Engineer: The target is a eukaryotic cytochrome b5 heme-binding domain-containing protein: MTDNLKASAADKLVKTADAVASAPAGDKTELDPPKDTPFTKDELAKYDGKDDKTPIYVGIKGRIYDVSAKRDMYGPGCGYHVFVGKDASRGLGKSSLKPEDAVADYSTLTDEEKKVLDDWEKYFQKRYNIIGRVAE

The starting design is a 67-residue minibinder: QPILNPAEKKAAIKDLKEQIQLVKIILANLAQAMREDPGDEYVIRIYQSLRRKLARLEKQLIAVLNQ

Co-folded model of the target and the binder:
């Protein structure tokens, strides 16, 4: 029997408890401070949730979000899986799950599509930790 | 609503059905997010935008099917 998983889970619980203890009254979501760790596209691509130990990351406007808690939405075979392991800003703005739209360049979005992308960005910022940025 | 040859019509129907199914999956997930946080203006706006997209896709599918 190994206790390594318990130690890792305890570390996560301690960080969450610290965030709650430090947060002002009335916060709805316990998020870590944003991180600015650079990831290449190849490094980001590894975080696709291929098994239960693999985190799931999604990029939006160059920021990387940890969506691992929502494996039922982003995991393999799930509806949002096309977005994982990459910056999928165009696809989010277009509300498209086509693989060719799951790309970072959102310059061709219409004004309405840019508003949708902005709303997705705010949705993610309220719910998921920012763990880094996409760097080439 | 362009007039399509038979191969184009078959491809368009397949594409529209796939897009409709995927939009419905997103809408179901957003509906759950709205139940968990009913006042989230960003979820509401995304949901409304996708409802409009779904209606447009369904209209397009009907138009292609009726060619």

What does the site look like?

Analyst: The binder's two helices lie against a helical stretch of the target carrying Glu112, Val116, Asp119, Trp120, Tyr123 and several basic residues. Nearby target loops supply Met73, Tyr80, Ser95, Leu97 and Lys98. All structures and outcomes here come from computation, not from experiment.

Engineer: What does Val43Ala/Ser49His, in the binder's second helix, do?

Analyst: It comes out ahead in the prediction and becomes the running best. His49 rests against the target's Val116, which serine only grazed. Ala43 stays on the target's Tyr123, and the binder's Ala33 now reaches that ring too, although its Arg52 loses a salt bridge to the target's Glu112. A smaller residue at 43 may let the ring settle closer, but the two mutations' effects cannot be separated.

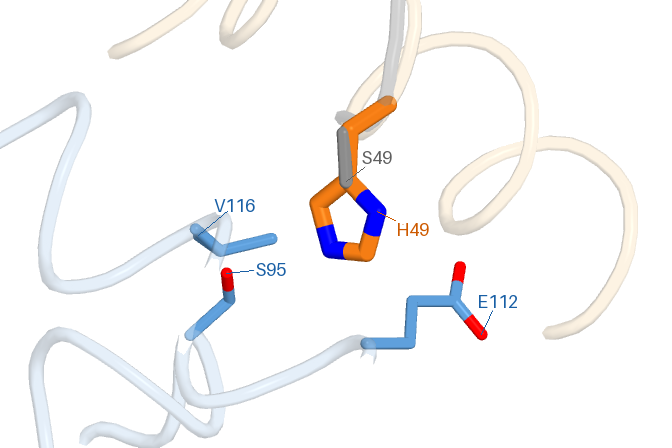
Ser49His near the target's Ser95, Glu112 and Val116, with the old binder laid onto the new pose, the old side chain gray, the new one orange and target residues blue. Here and below, any dashes link polar atoms that lie close in one sampled model; the text goes by what most predictions agree on, which may be fewer bonds.

Engineer: And adding Leu65Gln?

Analyst: The prediction is essentially unchanged, so leucine stays. The pose shifts, but this position lies near the end of the second helix, where neither side chain makes lasting contact with the target.

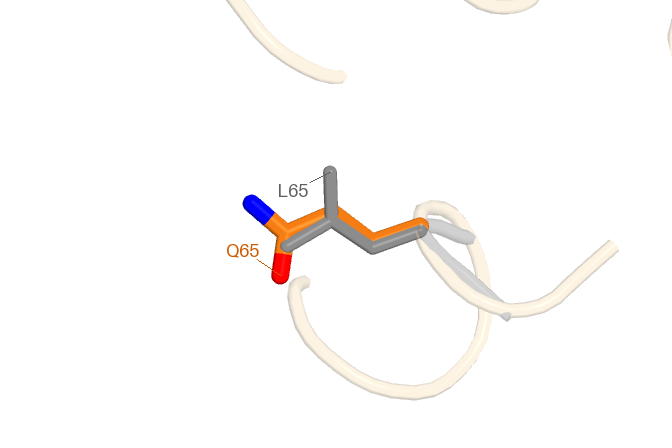
Leu65Gln, with no target residue close enough to draw.

Engineer: How does Asp15Ser/Ile46Gln fare?

Analyst: It is predicted to weaken binding greatly. Position 15, in the first helix, only brushes the target's Lys98 either way. Ile46, in the second, sits against the target's Asp119 and Trp120. Glutamine keeps those contacts and adds a hydrogen bond to the backbone of the target's Val116, while the pose shifts. One bond may not repay burying a polar amide, though Asp15Ser could share the blame.

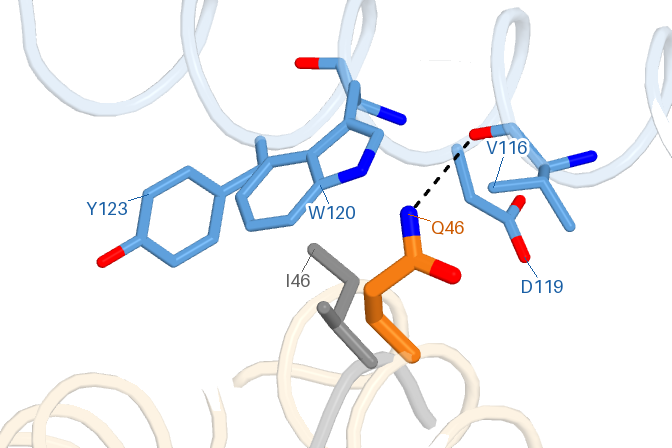
Ile46Gln among the target's Val116, Asp119, Trp120 and Tyr123.

Engineer: What about His49Ala?

Analyst: The predicted effect is positive, and the running best now carries Ala43 and Ala49. Alanine gives up most of histidine's contact with the target's Val116, but the binder repositions and its Arg56 forms a salt bridge with the target's Glu112. A small side chain that favors helices may let this stretch seat better, and the histidine's packing appears dispensable.

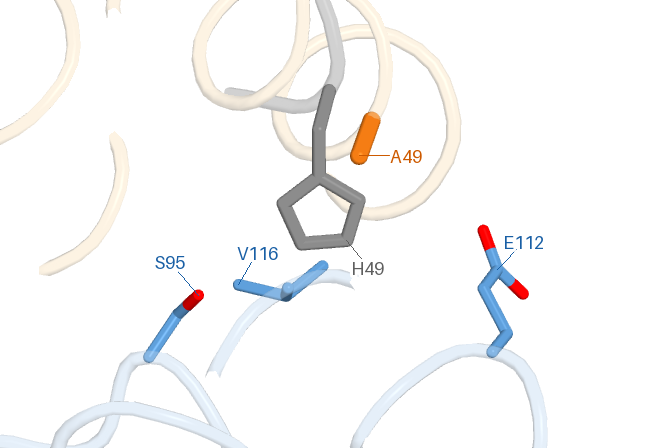
His49Ala beside the target's Ser95, Glu112 and Val116.

Engineer: What happens with Ala33Ile, in the first helix?

Analyst: That design comes out behind in the prediction. Isoleucine keeps alanine's contact with the target's Tyr123 and also reaches its Met73, while the binder's Asp37 gains a salt bridge to the target's Arg127. However, the binder's Ile26 comes off the target's Trp120. The branched side chain may prop the helix away from more valuable packing.

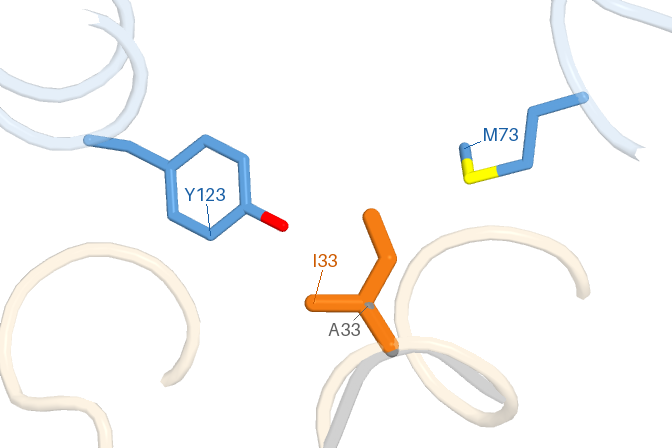
Ala33Ile with the target's Met73 and Tyr123.

Engineer: And Asn29Tyr/Ile46His?

Analyst: The pair is predicted to destabilize the complex severely. In the running best, the first helix's Asn29 touches the target's Met73 and Tyr80, hydrogen bonding to the latter, while Ile46 covers the target's Asp119 and Trp120. The variant cannot be placed reliably, so its contacts are unknown. Either new ring might be too bulky for the space.

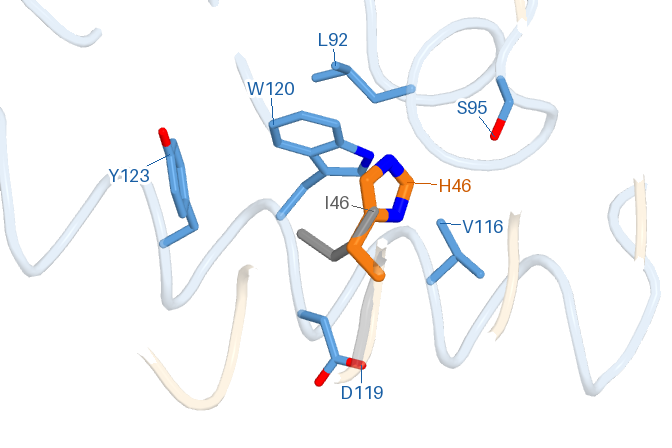
Ile46His laid onto the earlier pose, near the target's Val116, Asp119, Trp120 and Tyr123.

Engineer: What does Ile46Trp/Leu50Ser give?

Analyst: A large negative predicted effect, again without a trustworthy pose. The binder's Ile46 and Leu50 sit a helical turn apart, the former on the target's Asp119 and Trp120, the latter on its Ser95. Tryptophan is hydrophobic but may overfill the first spot, while serine may leave the second underpacked.

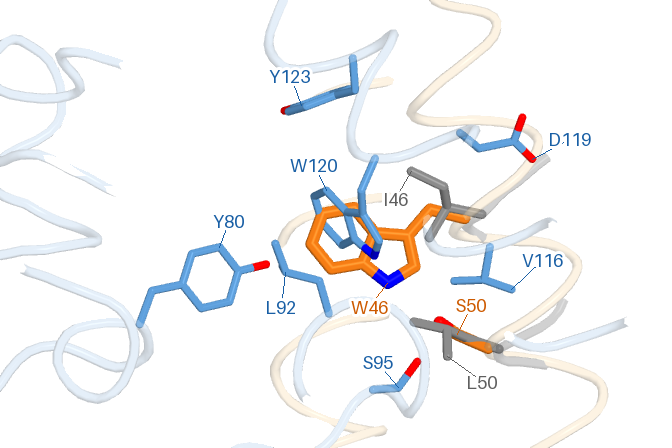
Ile46Trp/Leu50Ser laid onto the earlier pose, near the target's Ser95, Asp119 and Trp120.

Engineer: How about Tyr42Leu/Arg45His, early in the second helix?

Analyst: It falls far behind in the prediction. Leucine touches the same target residues as tyrosine, namely Asp119, Lys122, Tyr123 and Lys126, but histidine loses arginine's salt bridge to that aspartate. The pose shifts, bringing some new contacts while the binder's Ile26, Asn29 and Ala33 lose their respective packing against the target's Ser95, Tyr80 and Tyr123. A broad aromatic ring may set the binder's angle better than leucine does, though neither mutation appears alone.

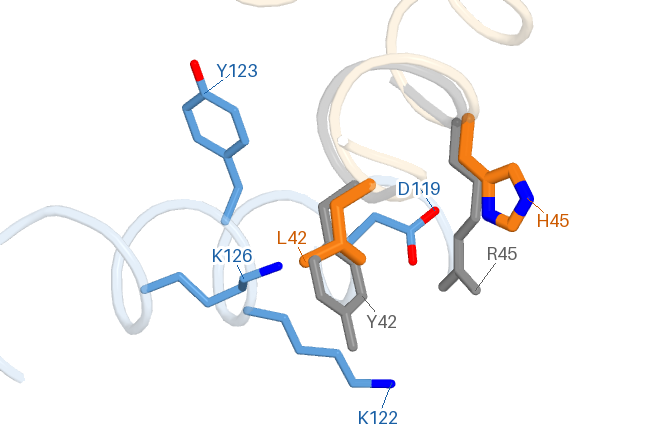
Tyr42Leu/Arg45His against the target's Asp119, Lys122, Tyr123 and Lys126.

Engineer: What is the result of Ile26Arg/Leu30Met, in the first helix?

Analyst: Binding is predicted to weaken sharply, and no dependable pose emerges. Both original residues lean on the target's Trp120, and Ile26 also meets its Tyr80 and Ser95. Burying a long, charged arginine there is plausibly costly, but the more flexible methionine may contribute too.

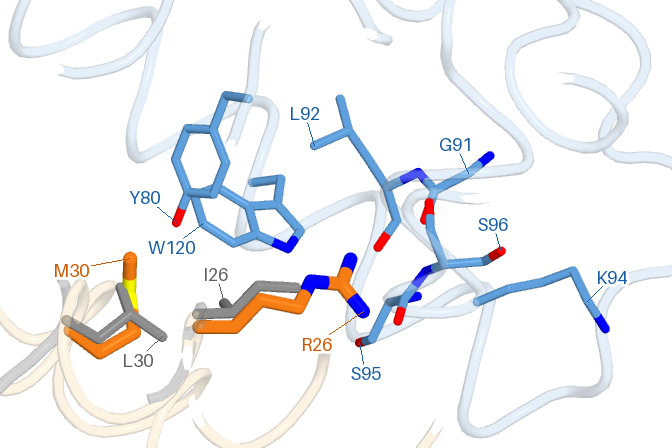
Ile26Arg/Leu30Met laid onto the earlier pose, near the target's Tyr80, Ser95 and Trp120.

Engineer: And Ala33Gly/Ala43Val?

Analyst: The predicted effect is strongly negative. Both alanines touch the target's Tyr123. Valine still does, but glycine has no side chain to offer, and in the shifted pose the binder's Tyr42 also leaves that ring. A new salt bridge from the binder's Asp37 to the target's Arg127 does not compensate. Glycine may loosen the helix, and valine may crowd the ring.

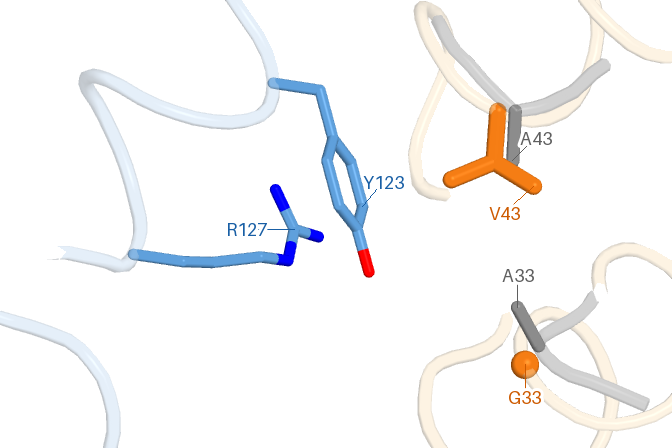
Ala33Gly/Ala43Val with the target's Tyr123 and Arg127.

Engineer: Where does Asp37Tyr/Arg45His land?

Analyst: About level in the prediction, so the running best stands. Position 37, in the binder's loop, trades a glancing contact with the target's Lys126 for one with its Arg127. His45 again loses the salt bridge to the target's Asp119, while the binder's Ile46 gains contact with the target's Tyr123. This suggests the bridge is expendable and points, without proof, to Tyr42Leu as the problem in the earlier pair.

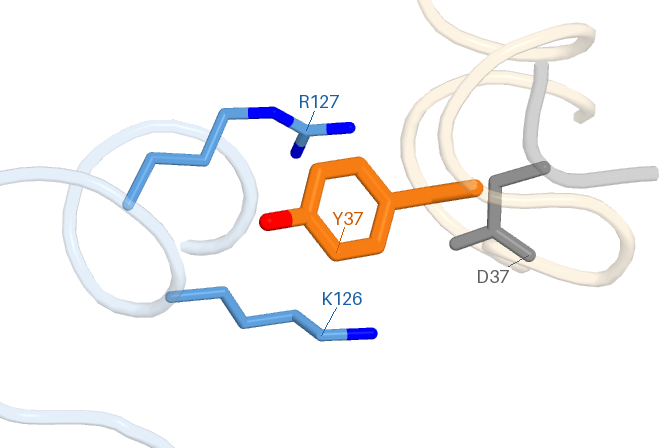
Asp37Tyr near the target's Lys126 and Arg127.

Engineer: What does Leu65Gln do now that the binder has Ala49?

Analyst: Its predicted effect is again neutral, and it is not kept. The pose moves, but neither leucine nor glutamine steadily engages the target from there.

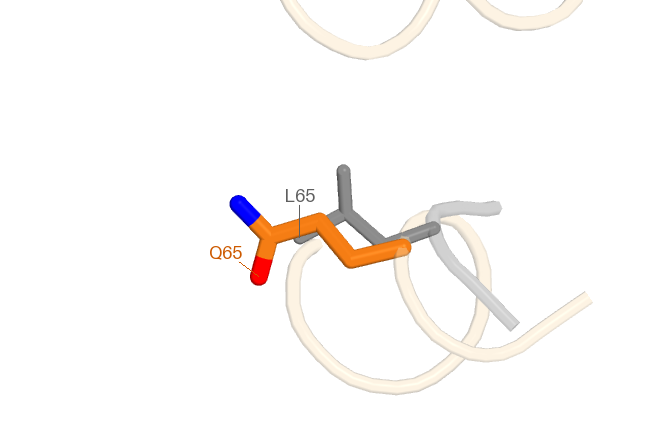
Leu65Gln, with no target residue within drawing range.

Engineer: How does Gln19Ser/Leu22Asp, in the first helix, fare?

Analyst: It is predicted to strengthen binding and becomes the running best. Leu22 simply lay against the target's Leu97. Aspartate keeps that contact, hydrogen bonds to the same residue's backbone and forms a salt bridge with the target's Lys98. Position 19 only skims that lysine before and after. Elsewhere, the binder's Asp15 loses its own bridge to the lysine, and its Asp40 trades a bridge to the target's Lys126 for packing against the target's Tyr123. A carboxylate seems well matched to a loop offering a backbone amide and a positive charge, though Ser19 may contribute.

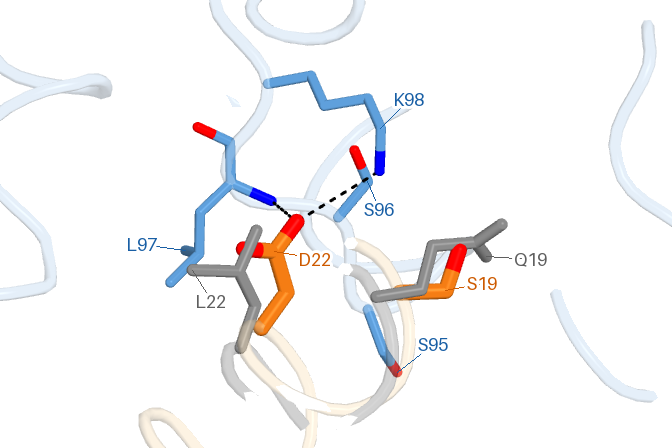
Gln19Ser/Leu22Asp beside the target's Ser95, Ser96, Leu97 and Lys98.

Engineer: And Asn29Asp on top of that?

Analyst: The prediction hardly moves, so asparagine stays. Both side chains sit against the target's Met73 and Tyr80, and aspartate adds a hydrogen bond to that tyrosine. Meanwhile the binder's Gln32 leaves the methionine and its Glu36 loses a salt bridge to the target's Lys70, so gains and losses may cancel.

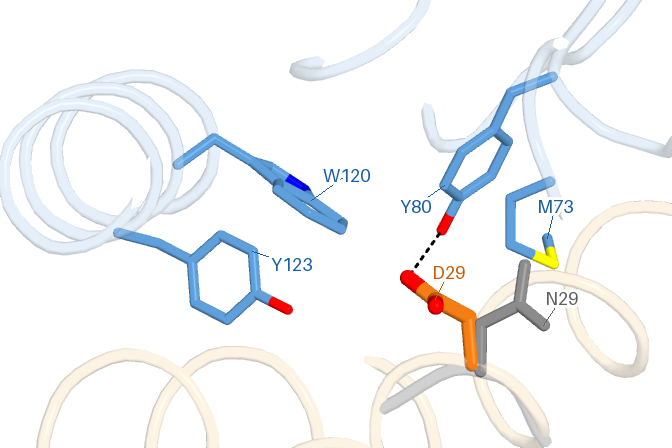
Asn29Asp with the target's Met73, Tyr80, Trp120 and Tyr123.

Engineer: What about Ile46Ser?

Analyst: It is predicted to destabilize the complex greatly. Where isoleucine pressed against the target's Asp119 and Trp120, serine scarcely reaches them or the neighboring Val116, and the pose shifts. This single mutation isolates position 46, and the likely cause is lost hydrophobic packing. The designs with glutamine, histidine and tryptophan there are consistent with a need for both nonpolar character and moderate size.

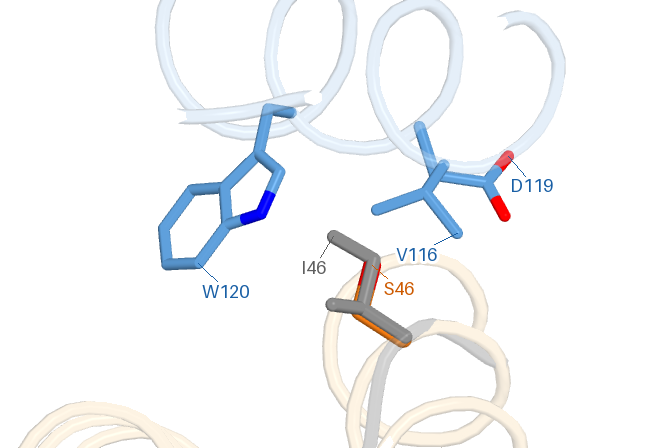
Ile46Ser facing the target's Val116, Asp119 and Trp120.

Engineer: What comes of Arg45Asn/Leu50His?

Analyst: It roughly ties with the running best in the prediction and is not carried forward. Asn45 gives up the salt bridge to the target's Asp119. His50 keeps leucine's contact with the target's Ser95 and adds a hydrogen bond to it. The binder's Lys53 also settles against that serine, and its Ile46 against the target's Tyr123. Either both mutations are tolerated or they offset each other.

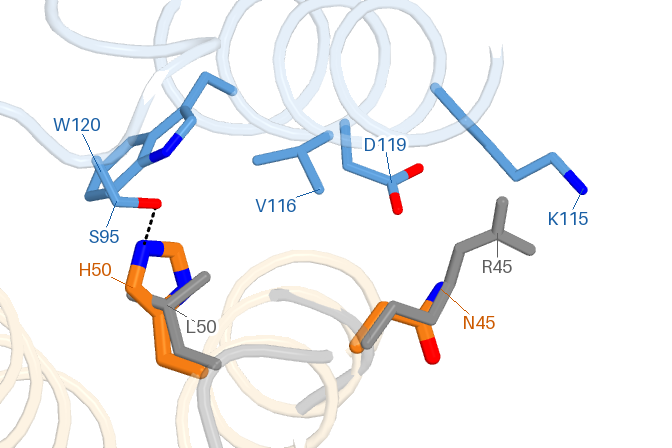
Arg45Asn/Leu50His near the target's Ser95, Val116, Asp119 and Trp120.

Engineer: And Glu18Tyr?

Analyst: Predicted binding stays about the same, and glutamate is retained. Either side chain at this first-helix position only grazes the target's Lys98, which probably explains why exchanging a charge for a ring matters so little.

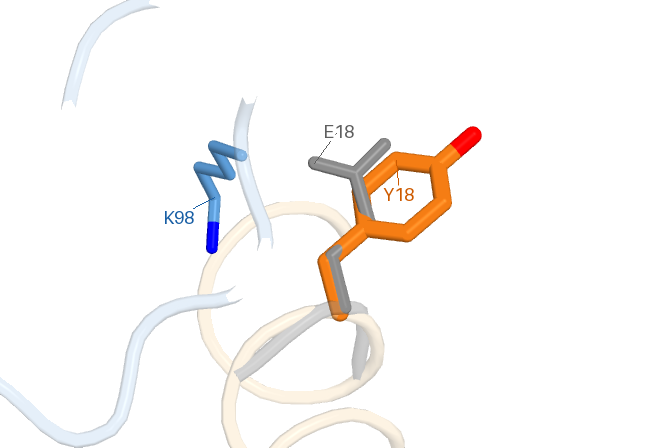
Glu18Tyr near the target's Lys98.

Engineer: Which design is best overall?

Analyst: The one carrying Gln19Ser/Leu22Asp/Val43Ala/Ser49Ala. It comes out far ahead of the start in the prediction, with a confidently modelled interface. Its sequence is: QPILNPAEKKAAIKDLKESIQDVKIILANLAQAMREDPGDEYAIRIYQALRRKLARLEKQLIAVLNQ

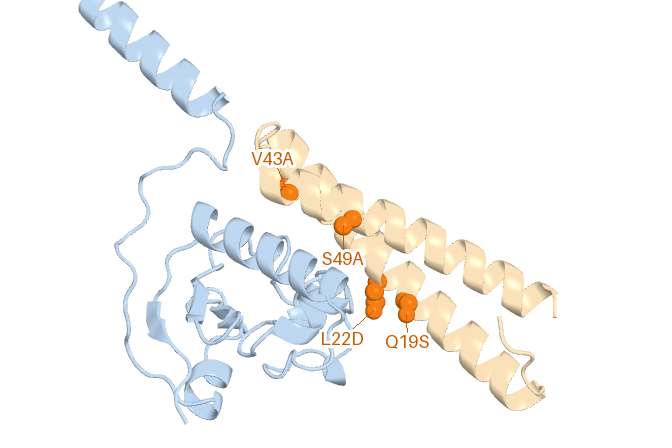
The whole final complex, with the target pale blue, the binder pale orange and side chains that differ from the start as orange spheres.

Engineer: So what does this target want from a binder?

Analyst: The predictions favor medium-sized hydrophobic side chains around the target's Trp120, supplied by the binder's Ile26, Leu30 and Ile46, with the clearest evidence at 46. Around the target's Tyr123, they favor alanines at binder positions 33 and 43 and probably an aromatic ring at 42. Alanine also does better than histidine at binder position 49, opposite the target's Val116. Facing the target's Leu97 and Lys98, the favored pairing is the binder's Asp22, which engages both backbone and charge, with its Ser19.

They argue against polar or oversized residues in the hydrophobic core, and against extra bulk, or probably glycine, at binder position 33. Binder positions 18 and 65 tolerate the mutations tried, 29 accepts aspartate, and 37, 45 and 50 show some latitude in pairs. An added hydrogen bond or salt bridge is not expected to rescue a design that disturbs the packing around the target's Trp120 and Tyr123.